# A nanobody on the strands of ribosomal protein bL21

The surface this nanobody covers on bL21, a protein of the bacterial large ribosomal subunit, is built mostly from β-strands. One offers its backbone for hydrogen bonding, while others present a patch of hydrophobic side chains. All structures and binding effects described here are computed predictions, not experimental results.

Target sequence: MFAIIETGGKQYRVQEGWRFNVERLDAAAGSEFVLDKVLLVNNGGTIAVGSPYLDGGKVTCEVLAHGRDKKVVVFKKRRRKDSAVKRGHRQEFTTLKVKAISA

Starting nanobody: DVQLVESGGGLVQAGGSLRLSCAASGFTSGNGFMYWGRQAPGKGREWVSGIDGSGTTTAYASSVKGRFTISRDNAKNTLYLQMNNLKPEDTALYYCARFDDIGFAEVRLYWGQGTQVTVSS

Residues are numbered sequentially along each chain, not by an antibody scheme. At the start, the binder's CDR3 loop lies along target residues K10 to R13. Binder residues F33, Y35, W47, A59 and F99 cover the patch formed by the target's I4, L39, L40, I47 and V49. Each step mutates the template, the best design so far, and is judged against it.

## CDR3 and the hydrophobic patch

Step 1 makes R108T in CDR3, replacing an arginine that only grazes target Q11. The mutation is expected to reduce affinity, so the template stays. The variant has no reliable pose, and the arginine's slim contact does not explain the loss.

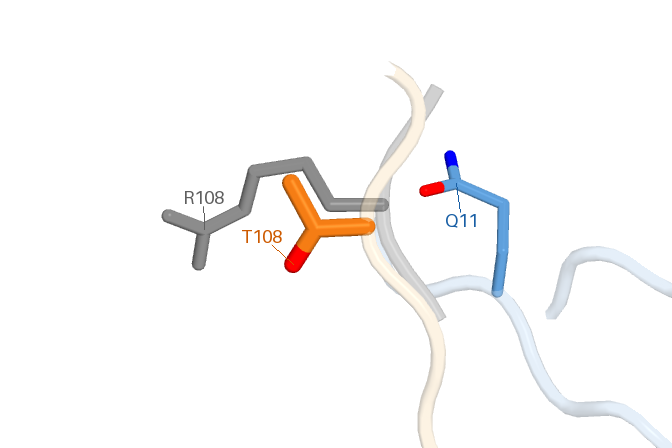
R108T beside target Q11, with the old side chain in gray, the new one in orange and the target in blue. In every panel, a dashed line is a polar contact in that particular model; only those that persist from model to model count as bonds in the text.

Step 2, Y35V, shrinks a CDR1 tyrosine that rests against target V49. Predicted binding is about the same, and the tyrosine is kept. Valine makes no lasting contact with the target, which suggests that the ring adds little net benefit here.

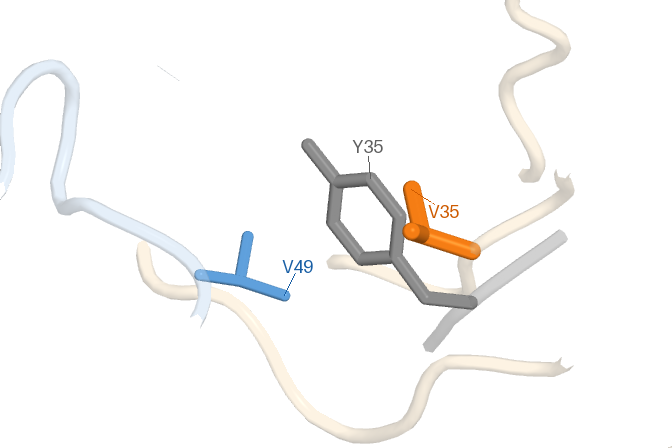
Y35V with target V49.

Step 3 pairs I51L in CDR2 with F99V in CDR3. I51 has no stable target contact, whereas F99 lies against target I4, L39 and L40. The pair is expected to enhance affinity, and both mutations enter the template. L51 still makes no stable contact and V99 keeps only I4, but the nanobody shifts and its L109 meets target L39. The smaller side chain at 99 may let the loop settle differently, although neither mutation is tested alone.

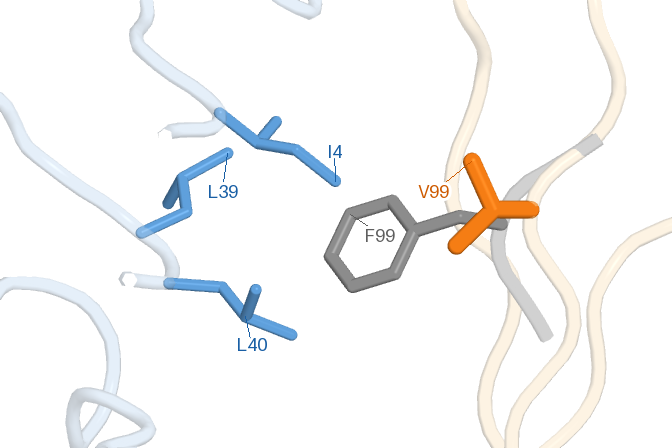
F99V with target I4, L39 and L40.

## Where CDR3 meets the target strand

Step 4, R108Y, puts an aromatic ring in place of the arginine that brushes target Q11. The result is a much poorer predicted binder and is set aside. It cannot be placed on the target with confidence. Perhaps a rigid, neutral ring is a poor substitute for a flexible, positively charged chain.

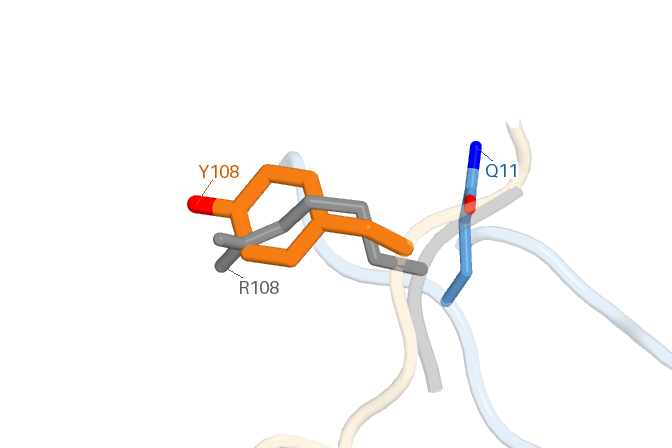
R108Y laid onto the template's pose, beside target Q11.

Step 5 combines A105G and R108K. A105 shares a backbone hydrogen bond with target R13, and R108 lightly touches target Q11. The variant is about level by the score, leaving the template unchanged. Glycine keeps the bond, which needs no side chain, and lysine keeps the light touch, though binder L109 loses a backbone hydrogen bond to Q11. Lysine may stand in for arginine because it too is long and positive.

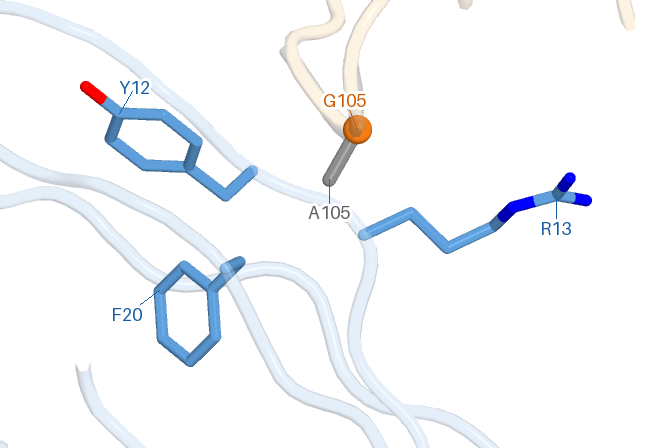
A105G with target Y12, R13 and F20.

In step 6, A105V enlarges the alanine bonded to target R13, while E106Y replaces a glutamate lying against target K10 and Y12. This variant is expected to be a weaker binder and is dropped. V105 keeps the backbone bond and adds target Y12 and W18, and Y106 retains both of the glutamate's neighbours. Losing a negative charge beside K10 may outweigh the added packing, but the two effects are not separated.

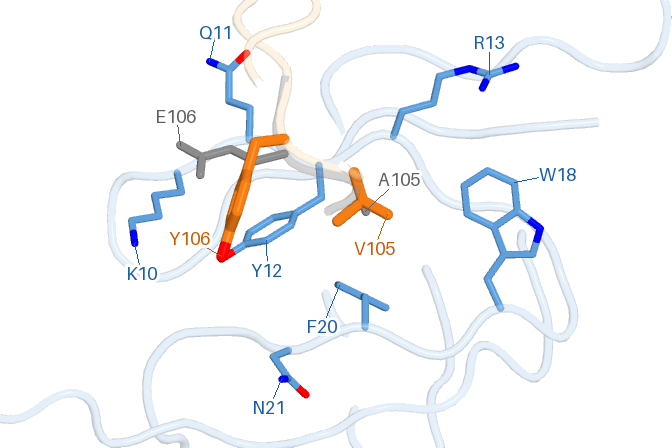
A105V and E106Y among target residues including K10, Y12, R13 and W18.

Step 7 introduces E106D and V107Q. E106 sits against target K10 and Y12, while V107 contacts target Q11 and Y12 and hydrogen-bonds to Q11, backbone to backbone. Together the mutations are expected to reduce affinity sharply, and neither is kept. No dependable pose emerges. Aspartate preserves the charge with less reach, and glutamine makes a hydrophobic position polar, so either could be responsible.

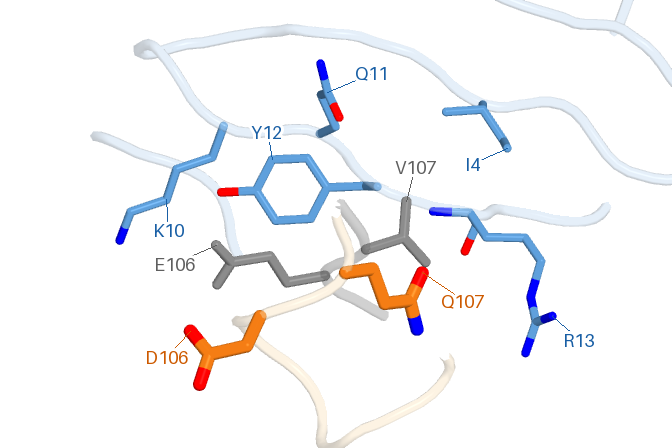
E106D and V107Q laid onto the template's pose, with target I4 and K10 to R13.

Step 8 tries V107W with R108K, changing the valine against target Q11 and Y12 and the arginine skimming Q11. Far inferior by the score, the variant is discarded. Its placement is uncertain. Since R108K is tolerated in step 5, suspicion falls on tryptophan, which may be too bulky where the two backbones meet.

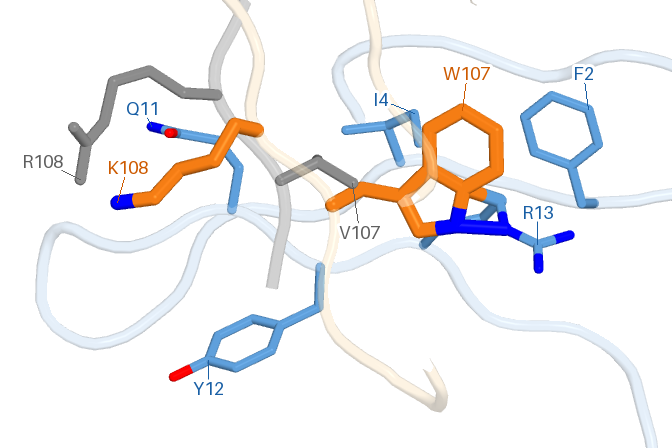
V107W and R108K with target F2, I4, Q11, Y12 and R13.

Step 9 makes E106P alone, removing the glutamate next to target K10 and Y12. A much weaker binder is expected, so the template stands. The prediction settles on no clear pose. Proline removes the charge, lacks a backbone NH and restricts the chain's shape, any of which could disturb pairing with the target strand.

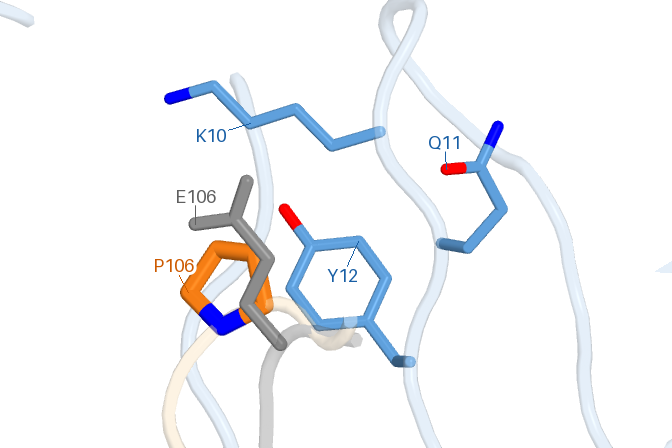
E106P with target K10, Q11 and Y12.

Step 10, E106I with R108L, puts hydrophobic side chains in place of the glutamate on target K10 and Y12 and the arginine at the edge of Q11. This is a far poorer predicted binder and is not carried forward. There is no trustworthy pose to inspect. Both charges disappear together, and either loss might matter.

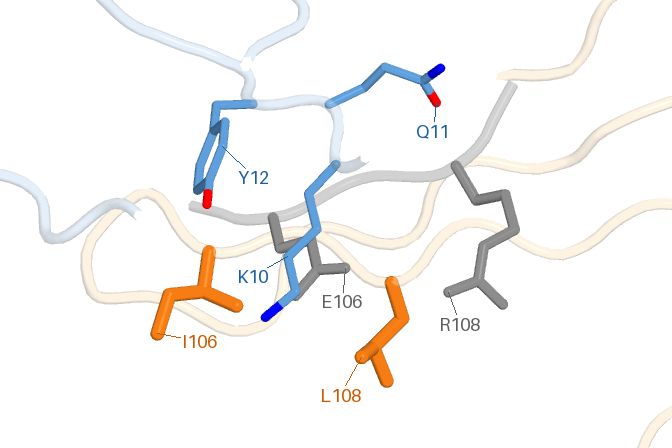
E106I and R108L with target K10, Q11 and Y12.

Step 11, E106F, gives an aromatic ring to the position where glutamate meets target K10 and Y12. It is expected to reduce affinity greatly, and E106 stays. Phenylalanine still touches both residues, so keeping the same neighbours is not enough. As in step 6, a plausible missing ingredient is the attraction between glutamate and the target's lysine.

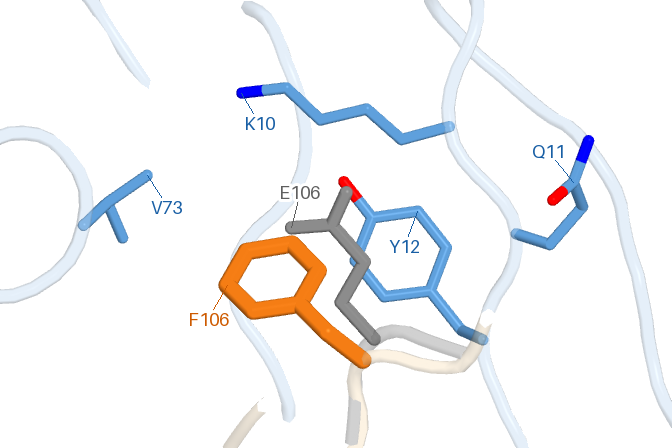
E106F with target K10, Q11, Y12 and V73.

## The patch and the residues around the strand

Step 12 joins Y35I to F104W. Y35 now lies against target L40 and V49, while F104 in CDR3 has no persistent target contact. Expected affinity is essentially unchanged, and neither mutation is adopted. I35 only grazes target L40, I47 and V49, and W104 finds no steady partner. Elsewhere, binder F33 gains contact with I47 and binder W111 with V49, possibly offsetting the looser fit at 35.

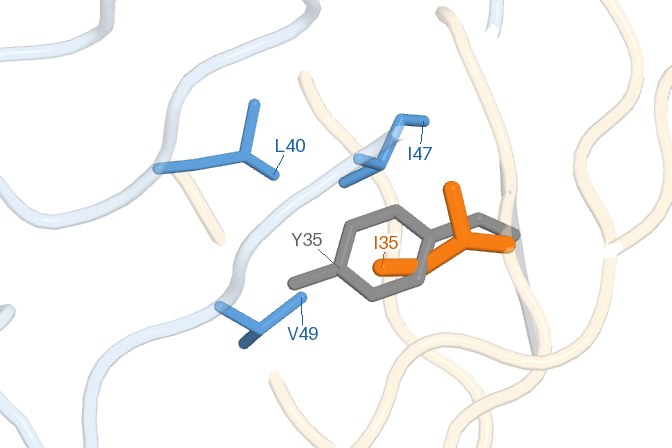
Y35I with target L40, I47 and V49.

Step 13 makes A105Y, at an alanine whose only contact is its backbone bond to target R13. The variant is a better predicted binder and becomes the template. Tyrosine preserves that bond and lays its side chain against target Y12 and F20. The gain probably comes from covering aromatic surface that a methyl group cannot reach.

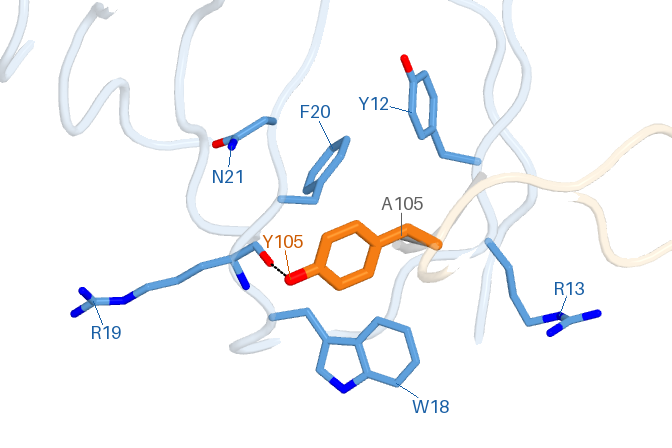
A105Y with target Y12, R13 and W18 to N21.

Step 14 combines V99D and V107I. Both valines touch target I4, and V107 also lies along target Q11, Y12 and R13, with its backbone bonded to Q11. By the score the pair is far inferior, so both valines remain. No convincing pose is found. Burying a charge beside hydrophobic I4 would probably be costly, although the larger isoleucine could also crowd the strand.

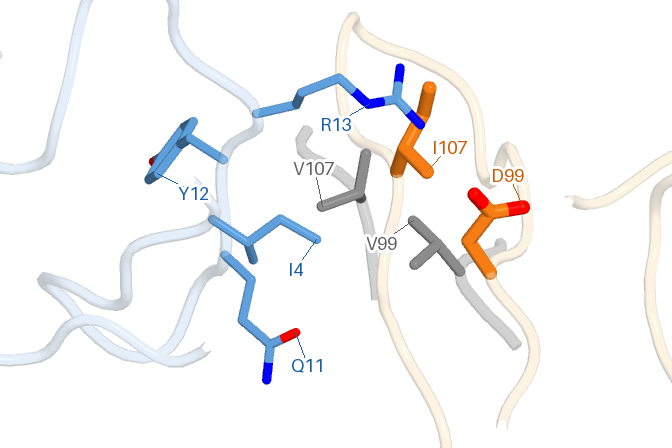
V99D and V107I laid onto the template's pose, with target I4, Q11, Y12 and R13.

Step 15, Y105W, enlarges the residue that covers target Y12 and F20 and bonds to R13. The variant is a comparable predicted binder, and tyrosine stays. Tryptophan keeps the backbone bond, contacts target W18, F20 and N21, and hydrogen-bonds to the backbone of target R19, while binder W111 loses target P52. Either large ring appears to suit this aromatic surface.

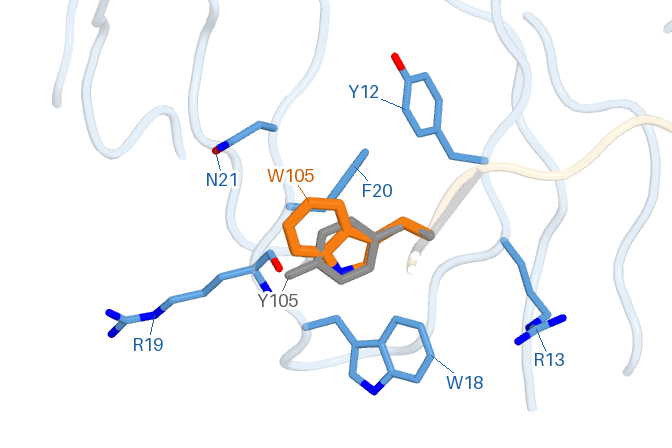
Y105W with target Y12, R13 and W18 to N21.

In step 16, E106G strips away the side chain resting on target K10. This is expected to give a far weaker binder and is rejected. The pose becomes uncertain. Glycine may loosen the loop, but it also shares with phenylalanine, tyrosine and proline the absence of a negative charge to face K10.

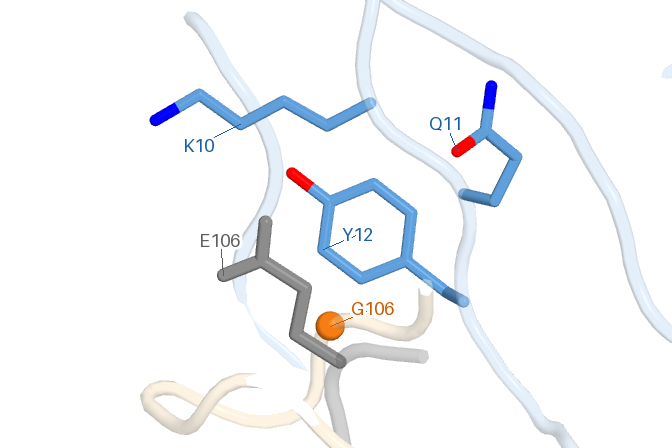
E106G with target K10, Q11 and Y12.

Step 17, R108S, shortens the arginine that skims target G9 and Q11. The variant is inferior by the score, so the arginine is retained. Serine still brushes Q11, but binder V107 loses target I4, binder L109 loses its backbone bond to Q11, and binder W111 loses target P52. A long, positive residue at 108 may therefore help position its neighbours, which would also fit the threonine, tyrosine and lysine results.

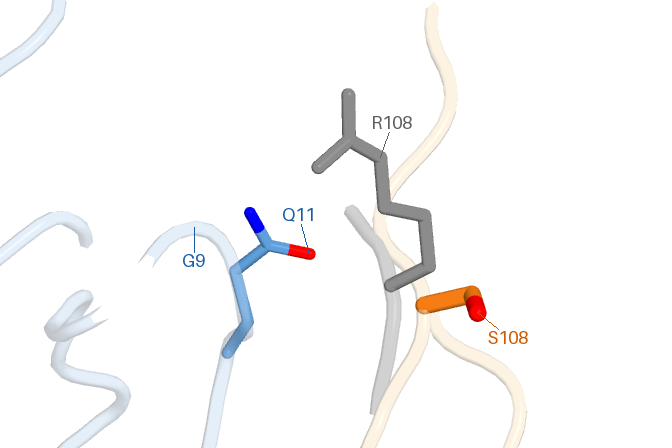
R108S with target G9 and Q11.

Step 18 makes Y35M, replacing the CDR1 ring that lies on target L40 and V49. The mutation is expected to enhance affinity and joins the template. Methionine keeps both contacts, while the binder's framework residues R45 and W111 now press against V49 in place of target S51 and P52, respectively. A flexible, unbranched chain may fit the patch more easily than tyrosine while retaining reach that valine and isoleucine lack.

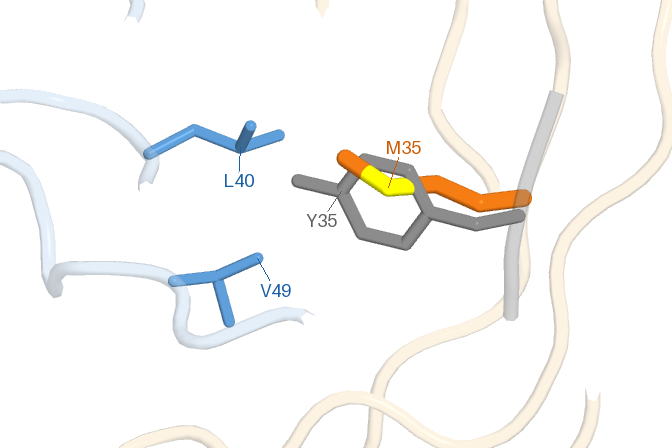
Y35M with target L40 and V49.

## The whole interface

The best design carries Y35M, I51L, F99V and A105Y, and it is expected to be a much stronger binder than the starting nanobody.

Final sequence: DVQLVESGGGLVQAGGSLRLSCAASGFTSGNGFMMWGRQAPGKGREWVSGLDGSGTTTAYASSVKGRFTISRDNAKNTLYLQMNNLKPEDTALYYCARVDDIGFYEVRLYWGQGTQVTVSS

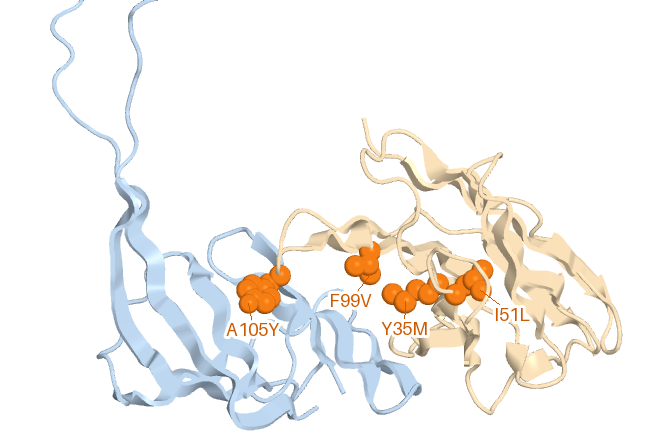
The whole final complex, with the target in pale blue, the binder in pale orange and the side chains that differ from the start as orange spheres.

In this confidently predicted interface, the backbone of binder Y105 bonds to target R13, and those of V107 and L109 bond to target Q11. Y105 now lies against target W18 and F20 and hydrogen-bonds to the backbone of R19. Binder D101 forms a salt bridge with R13.

Along the target strand, the predictions favor a CDR3 that preserves this backbone pairing. They prefer a large aromatic residue at binder position 105, glutamate at 106 beside target K10, and a long, positive side chain at 108 despite its slight contact. Valine is the safest choice at 107, though its replacements appear only alongside other mutations.

Over the hydrophobic patch, they favor methionine at binder position 35 against target L40 and V49, with binder F33, R45, W47 and W111 covering target I47 and V49 between them. A small hydrophobic residue at 99 appears to suit target I4, with the caveat that F99V arrives together with I51L.

The changes they argue against are removing the glutamate at 106 and placing a neutral residue at 108. On less direct evidence, they also disfavor a bulky or polar side chain at 107 and a negative charge at 99.